A leucine near the end of a target helix lies where the helices of this 69-residue minibinder converge, with more hydrophobic side chains beside it and arginines and lysines around the rim. The target is the UPF0102 protein GCM10011342_25150 from Alphaproteobacteria, or possibly one domain of it.

Target sequence: MPARLTRQQAERRGRLAESIAALLLRLKGYRILAMRYKARGGEVDIVASRAGILVFVEVKARASHEAGITAVTAQARQRIAVAAERFISHKRLHPVPACRYDLITVRHLTPRHHKNAWRAGD

Starting binder: QERAASSAREARLRRRFQRALRRLRPILRRFGVSSDSDAIEFFRSIVDDDDDLDEDLLRLVREFLREAA

Predicted starting complex, target first:
Amino acid sequence: MPARLTRQQAERRGRLAESIAALLLRLKGYRILAMRYKARGGEVDIVASRAGILVFVEVKARASHEAGITAVTAQARQRIAVAAERFISHKRLHPVPACRYDLITVRHLTPRHHKNAWRAGD
Amino acid sequence: QERAASSAREARLRRRFQRALRRLRPILRRFGVSSDSDAIEFFRSIVDDDDDLDEDLLRLVREFLREAA
Repeated sequence: MPARLTRQQAERRGRLAESIAALLLRLKGYRILAMRYKARGGEVDIVASRAGILVFVEVKARASHEAGITAVTAQARQRIAVAAERFISHKRLHPVPACRYDLITVRHLTPRHHKNAWRAGD
Repeated sequence: QERAASSAREARLRRRFQRALRRLRPILRRFGVSSDSDAIEFFRSIVDDDDDLDEDLLRLVREFLREAA
């Protein structure tokens, strides 16, 4: 009976998905700057960079990639934006780098990278 | 000298690919997934869906997939 493991299974799938997403990014030549970055008022799963662009990545593990895309709420985007501002401030990045918000959806072990999934203020 | 530059670039890409392979196995083991078919699925998805990957790196991934079949 898997019911008592449902929350635990979801937690494991989320941690697996984040690891898979980070691996994809590393394979593509991104430098991982932070995992599970938390700041007051915000959080983001992965902070990465490549070619001078700072990328804030949310990871969604779902039964389909389409479900993963629809799982990113306005509230989640707001919290990611706050985390991005705090990261830039804490690292004293000057000049402020170009930023991008990406989504990585994971179905089982299969990641899909959606670059520019949303823009700040959208 | 063109041969040397091309060889150096391929060596860098091969090292990046090998590091990814080495990282994948402990990830799978940590989460109770240790099938070679799962590793194949990961790399297959990259070849099929990702438009952001270097063509030389794609060649290395395709070679790995052929050998794994």

All structures and effects here come from prediction, and none has been confirmed by experiment. Each step makes replacements in the parent, meaning the best binder so far.

Step 1 puts arginine in place of Ile27 and valine in place of Asp50, and the design ranks lower. The model cannot place it reliably. Ile27 rests against the target's Ser19 and Leu23, while Asp50 forms a salt bridge with target Lys28. Either losing the hydrophobic contact or losing the charge pair could be responsible.

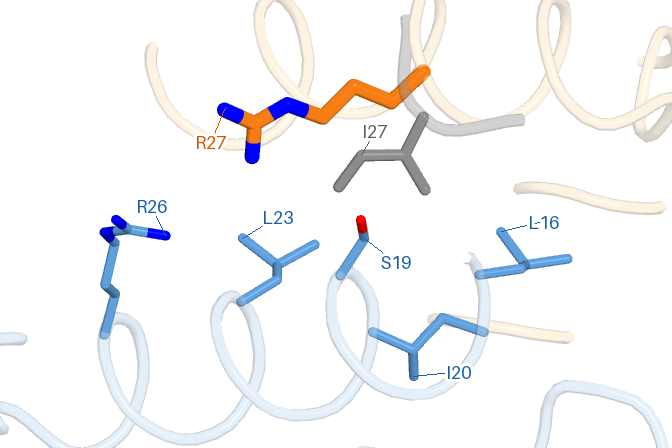
Arginine (orange) in place of Ile27 (gray), with target residues including Ser19, Leu23 and Arg26 in blue. Here and below, any dashes link polar atoms that lie close in one sampled model; a bond that most other predictions lack is treated as absent in the text.

With tyrosine in place of Phe42 and leucine in place of Asp52, step 2 ranks lower and yields no dependable complex. Phe42 sits against the target's Ile20, Leu23 and Pro111, a nonpolar setting that may not suit a hydroxyl. Asp52 pairs with the target's Lys28, Arg50 and Lys115, which leucine cannot do.

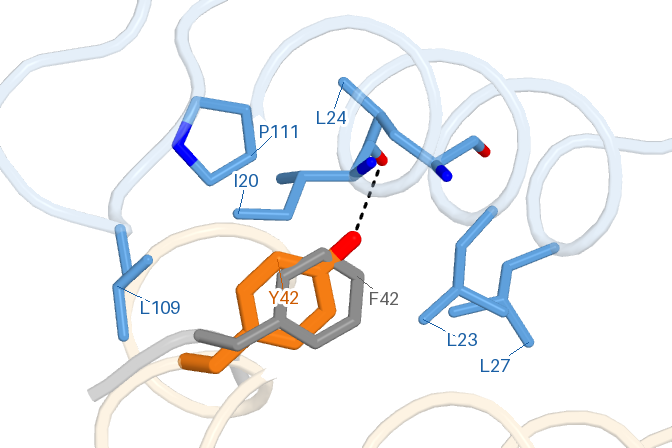
Tyrosine in place of Phe42, near target Ile20, Leu23 and Pro111.

Step 3 tries valine in place of Leu57, and the modelled interaction gets weaker. Leu57 reaches from the third helix to target Leu27. Valine is shorter and less comfortable in a helix, which might matter, though the variant's position is too uncertain to tell.

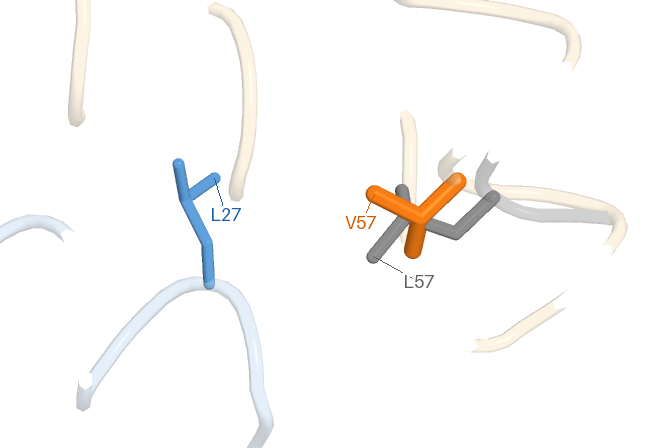
Valine in place of Leu57, beside target Leu27.

Glutamine in place of Leu28, in step 4, leaves the ranking about level. The leucine touches target Leu109, whereas glutamine finds no consistent partner, so that contact seems dispensable in this design. The parent keeps its leucine.

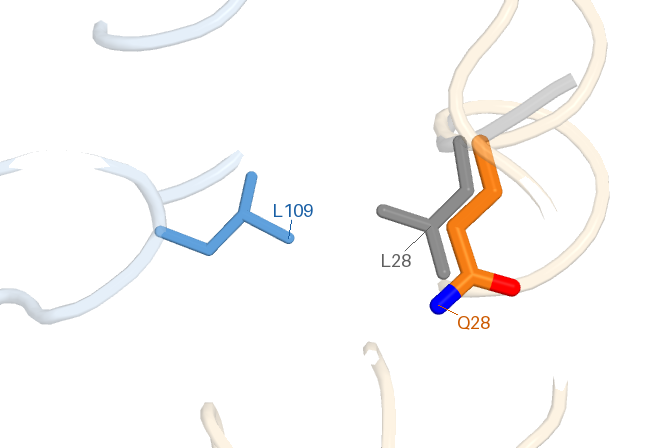
Glutamine in place of Leu28, beside target Leu109.

In step 5, valine in place of Phe42 ranks lower. No reliable arrangement emerges, and valine is probably too small to span the target's Ile20, Leu23 and Pro111 as the ring does.

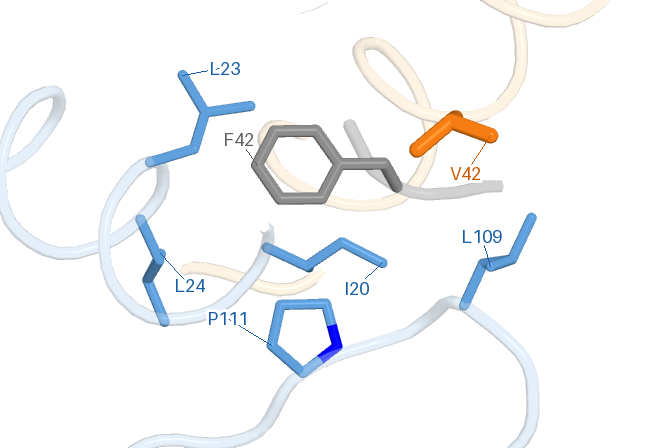
Valine in place of Phe42, with target Ile20, Leu23 and Pro111.

Step 6 puts isoleucine in place of Arg23, and the modelled interaction gets weaker. Arg23 lies against the target's Leu23 and Arg26, close to a like charge. Removing that repulsion might seem helpful, yet the variant has no settled position, and the contacts do not explain why.

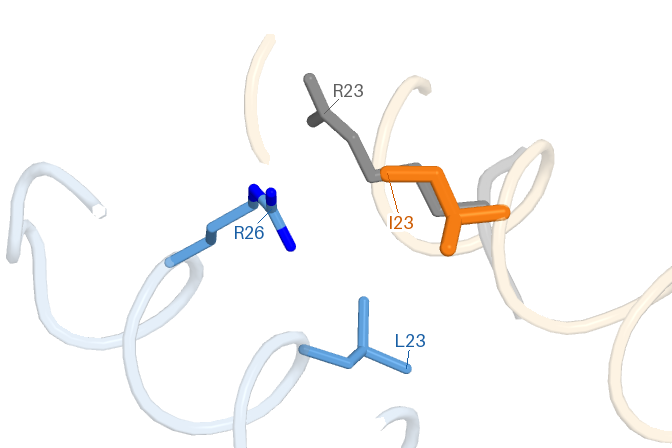
Isoleucine in place of Arg23, near target Leu23 and Arg26.

Step 7 combines isoleucine in place of Phe31 with tyrosine in place of Leu57. It ranks lower, and its docking is uncertain. Phe31 covers the target's Arg12, Arg15 and Leu16 and has a backbone hydrogen bond with Arg12. Isoleucine may cover less of that surface, or tyrosine may crowd target Leu27.

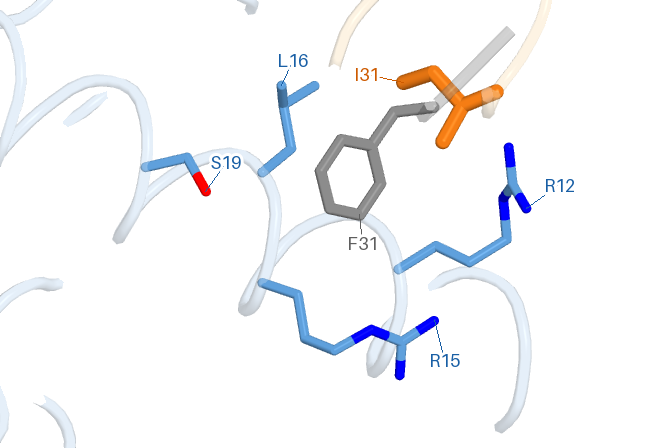
Isoleucine in place of Phe31, overlaid on the parent's pose, with target Arg12, Arg15 and Leu16.

Leucine in place of Phe42 ranks lower in step 8, again without a trustworthy complex. Hydrophobicity alone apparently falls short against the target's Ile20, Leu23 and Pro111, suggesting that the ring's size and flat shape matter.

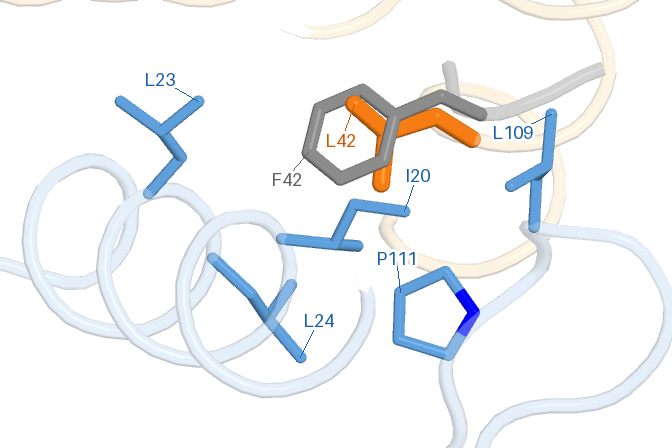
Leucine in place of Phe42, among target Ile20, Leu23 and Pro111.

Step 9 brings glutamate in place of Arg23 and leucine in place of Asp49, and the modelled interaction gets stronger. Glu23 still touches target Leu23 and turns the repulsion with target Arg26 into a salt bridge. Leu49 gives up the aspartate's salt bridge to target Arg112 and only grazes the surface, while binder Arg16 loses its hydrogen bond to the backbone of target Leu27. The charge reversal is a plausible explanation, but it is not tested alone. Both replacements enter the parent.

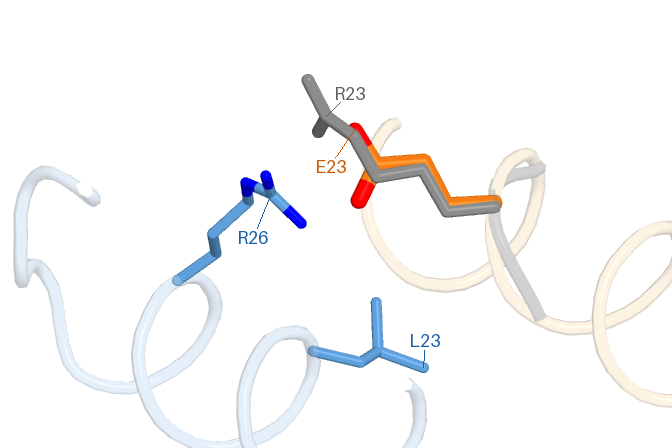
Glutamate in place of Arg23, beside target Leu23 and Arg26.

With phenylalanine in place of Val33 and valine in place of Ile46, step 10 ranks far higher. Val33 touches only target Leu109, but the ring also reaches the target's Leu16 and His108, perhaps tying the target's helix and loop into one contact surface. Val46 keeps the isoleucine's contact with target Leu24. Binder Arg16 regains its hydrogen bond, and the backbone bond with target Arg12 shifts from binder Phe31 to Arg30. The pair shares the credit, and both carry forward.

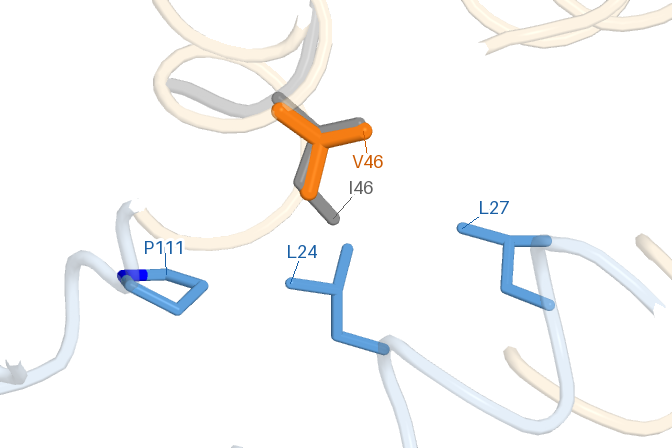
Valine in place of Ile46, with target Leu24, Leu27 and Pro111.

Step 11 has glycine in place of Ser45 and valine in place of Leu57, and it ranks lower. Glycine hardly reaches target Thr110, which the serine contacts, and may loosen the second helix. Val57 still meets target Leu27, but binder Phe43 no longer does. New contacts from binder Glu41 and Leu49 evidently fail to compensate.

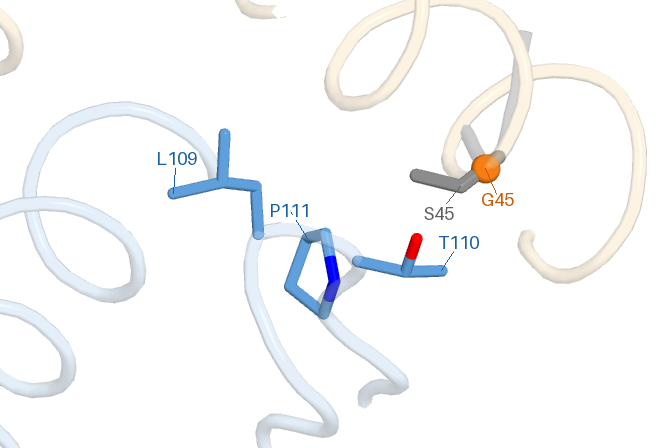
Glycine in place of Ser45, near target Leu109, Thr110 and Pro111.

Asparagine in place of Leu28, in step 12, makes the modelled interaction much weaker. It only brushes target Leu109, and further along the helix, binder Arg16 and Ala20 lose contact with target Gly29 and Leu27 respectively. Since glutamine was tolerated in an earlier parent, polarity alone is an unlikely cause. Asparagine's poor fit to helices, or the changed surroundings, may explain the difference.

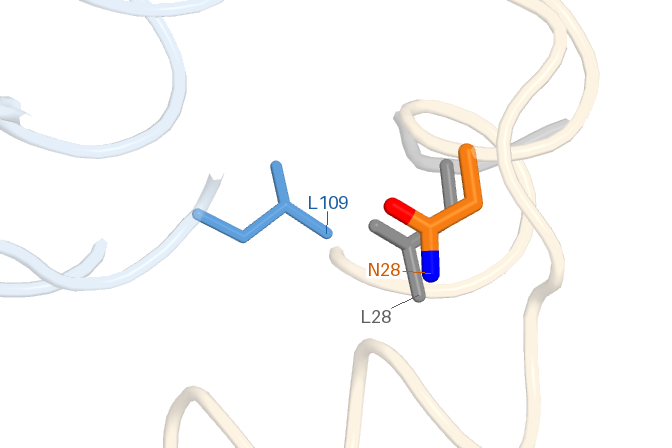
Asparagine in place of Leu28, next to target Leu109.

Step 13 uses isoleucine in place of Leu24 and alanine in place of Asp54. The design ranks far lower and cannot be docked with confidence. Binder Leu24 rests on target Leu23, where a differently branched side chain may fit badly. Asp54 has no regular target partner but could support the binder's own loop.

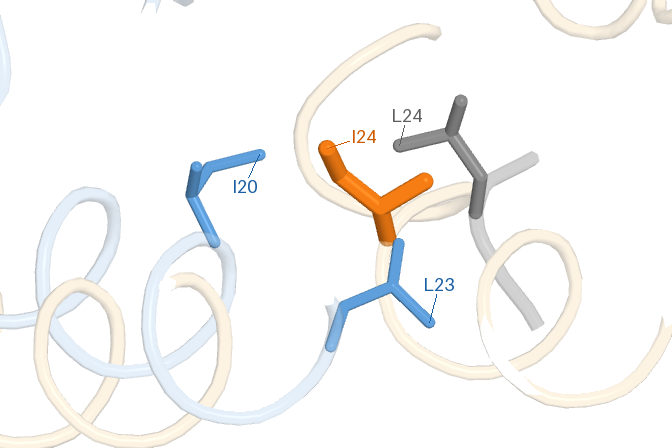
Isoleucine in place of Leu24, overlaid on the parent's pose, with target Ile20 and Leu23.

In step 14, glycine in place of Asp38 ranks higher. In this parent the aspartate lies against target Leu109 without its original hydrogen bond to target His108. Glycine makes little contact itself, but binder Glu41 now meets that leucine, and binder Phe31 recovers its backbone bond with target Arg12. Clearing a carboxylate from a nonpolar surface may let the neighbours settle. This becomes the parent.

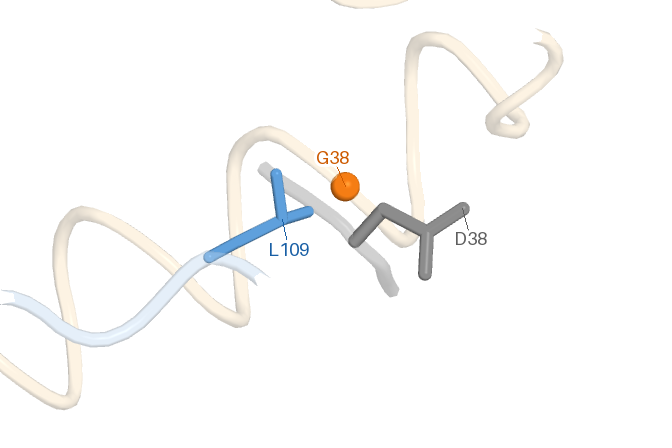
Glycine in place of Asp38, beside target Leu109.

Step 15 pairs isoleucine in place of Phe42 with glutamate in place of Asp52, and the modelled interaction gets much weaker. Ile42 keeps target Ile20 and picks up Leu109, but loses Leu23 and Pro111. Glu52 retains the salt bridges and adds a hydrogen bond to target Tyr30, while binder Phe31 loses its backbone bond. Given the earlier results at position 42, the missing ring is the likelier cause, though this step cannot separate the two.

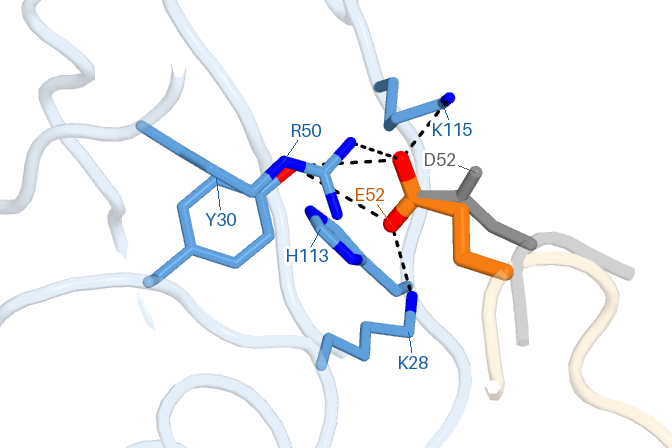
Glutamate in place of Asp52, with target Lys28, Tyr30, Arg50 and Lys115.

Tryptophan in place of Phe31 ranks lower in step 16. The larger ring keeps target Leu16 but loses the target's Arg12 and Arg15, along with the backbone hydrogen bond. It probably cannot lie along the arginines as phenylalanine does.

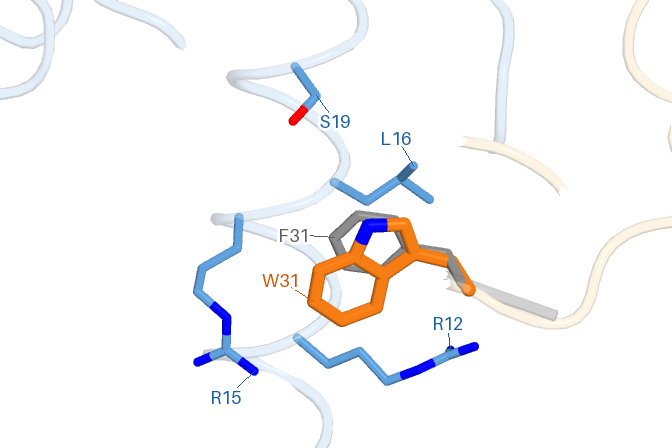
Tryptophan in place of Phe31, near target Arg12, Arg15 and Leu16.

The best design is the one from step 14, carrying Glu23, Phe33, Gly38, Val46 and Leu49. It ranks far higher than the start, and its interface is predicted with confidence.

Final binder: QERAASSAREARLRRRFQRALRELRPILRRFGFSSDSGAIEFFRSVVDLDDDLDEDLLRLVREFLREAA

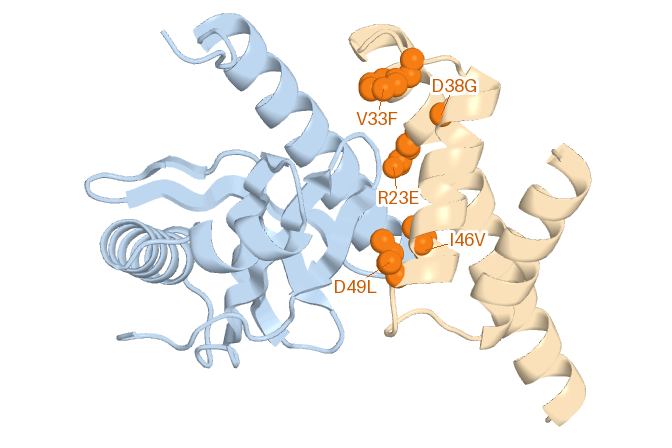
The whole final complex, with the target pale blue, the binder pale orange and side chains that differ from the start as orange spheres.

The predictions favor a binder with closely fitted hydrophobic side chains at the centre. Phenylalanine is preferred at binder position 42, against the target's Ile20, Leu23 and Pro111, and at 31, against the target's Arg12, Arg15 and Leu16. The best design also has Phe33 bridging the target's Leu16 and Leu109, and Val46, both introduced together. Binder Leu24 covers target Leu23, while binder Ala20, Phe43, Val46 and Leu57 surround target Leu27.

At the positively charged rim, the favored design offers acids: Glu23 for target Arg26, Asp50 for target Lys28, and Asp52 for the target's Lys28, Arg50 and Lys115. Beside target Leu109, the predictions prefer glycine to aspartate at binder position 38. They argue against smaller aliphatic residues at 42, tryptophan at 31, asparagine at 28, isoleucine at 23 and valine at 57.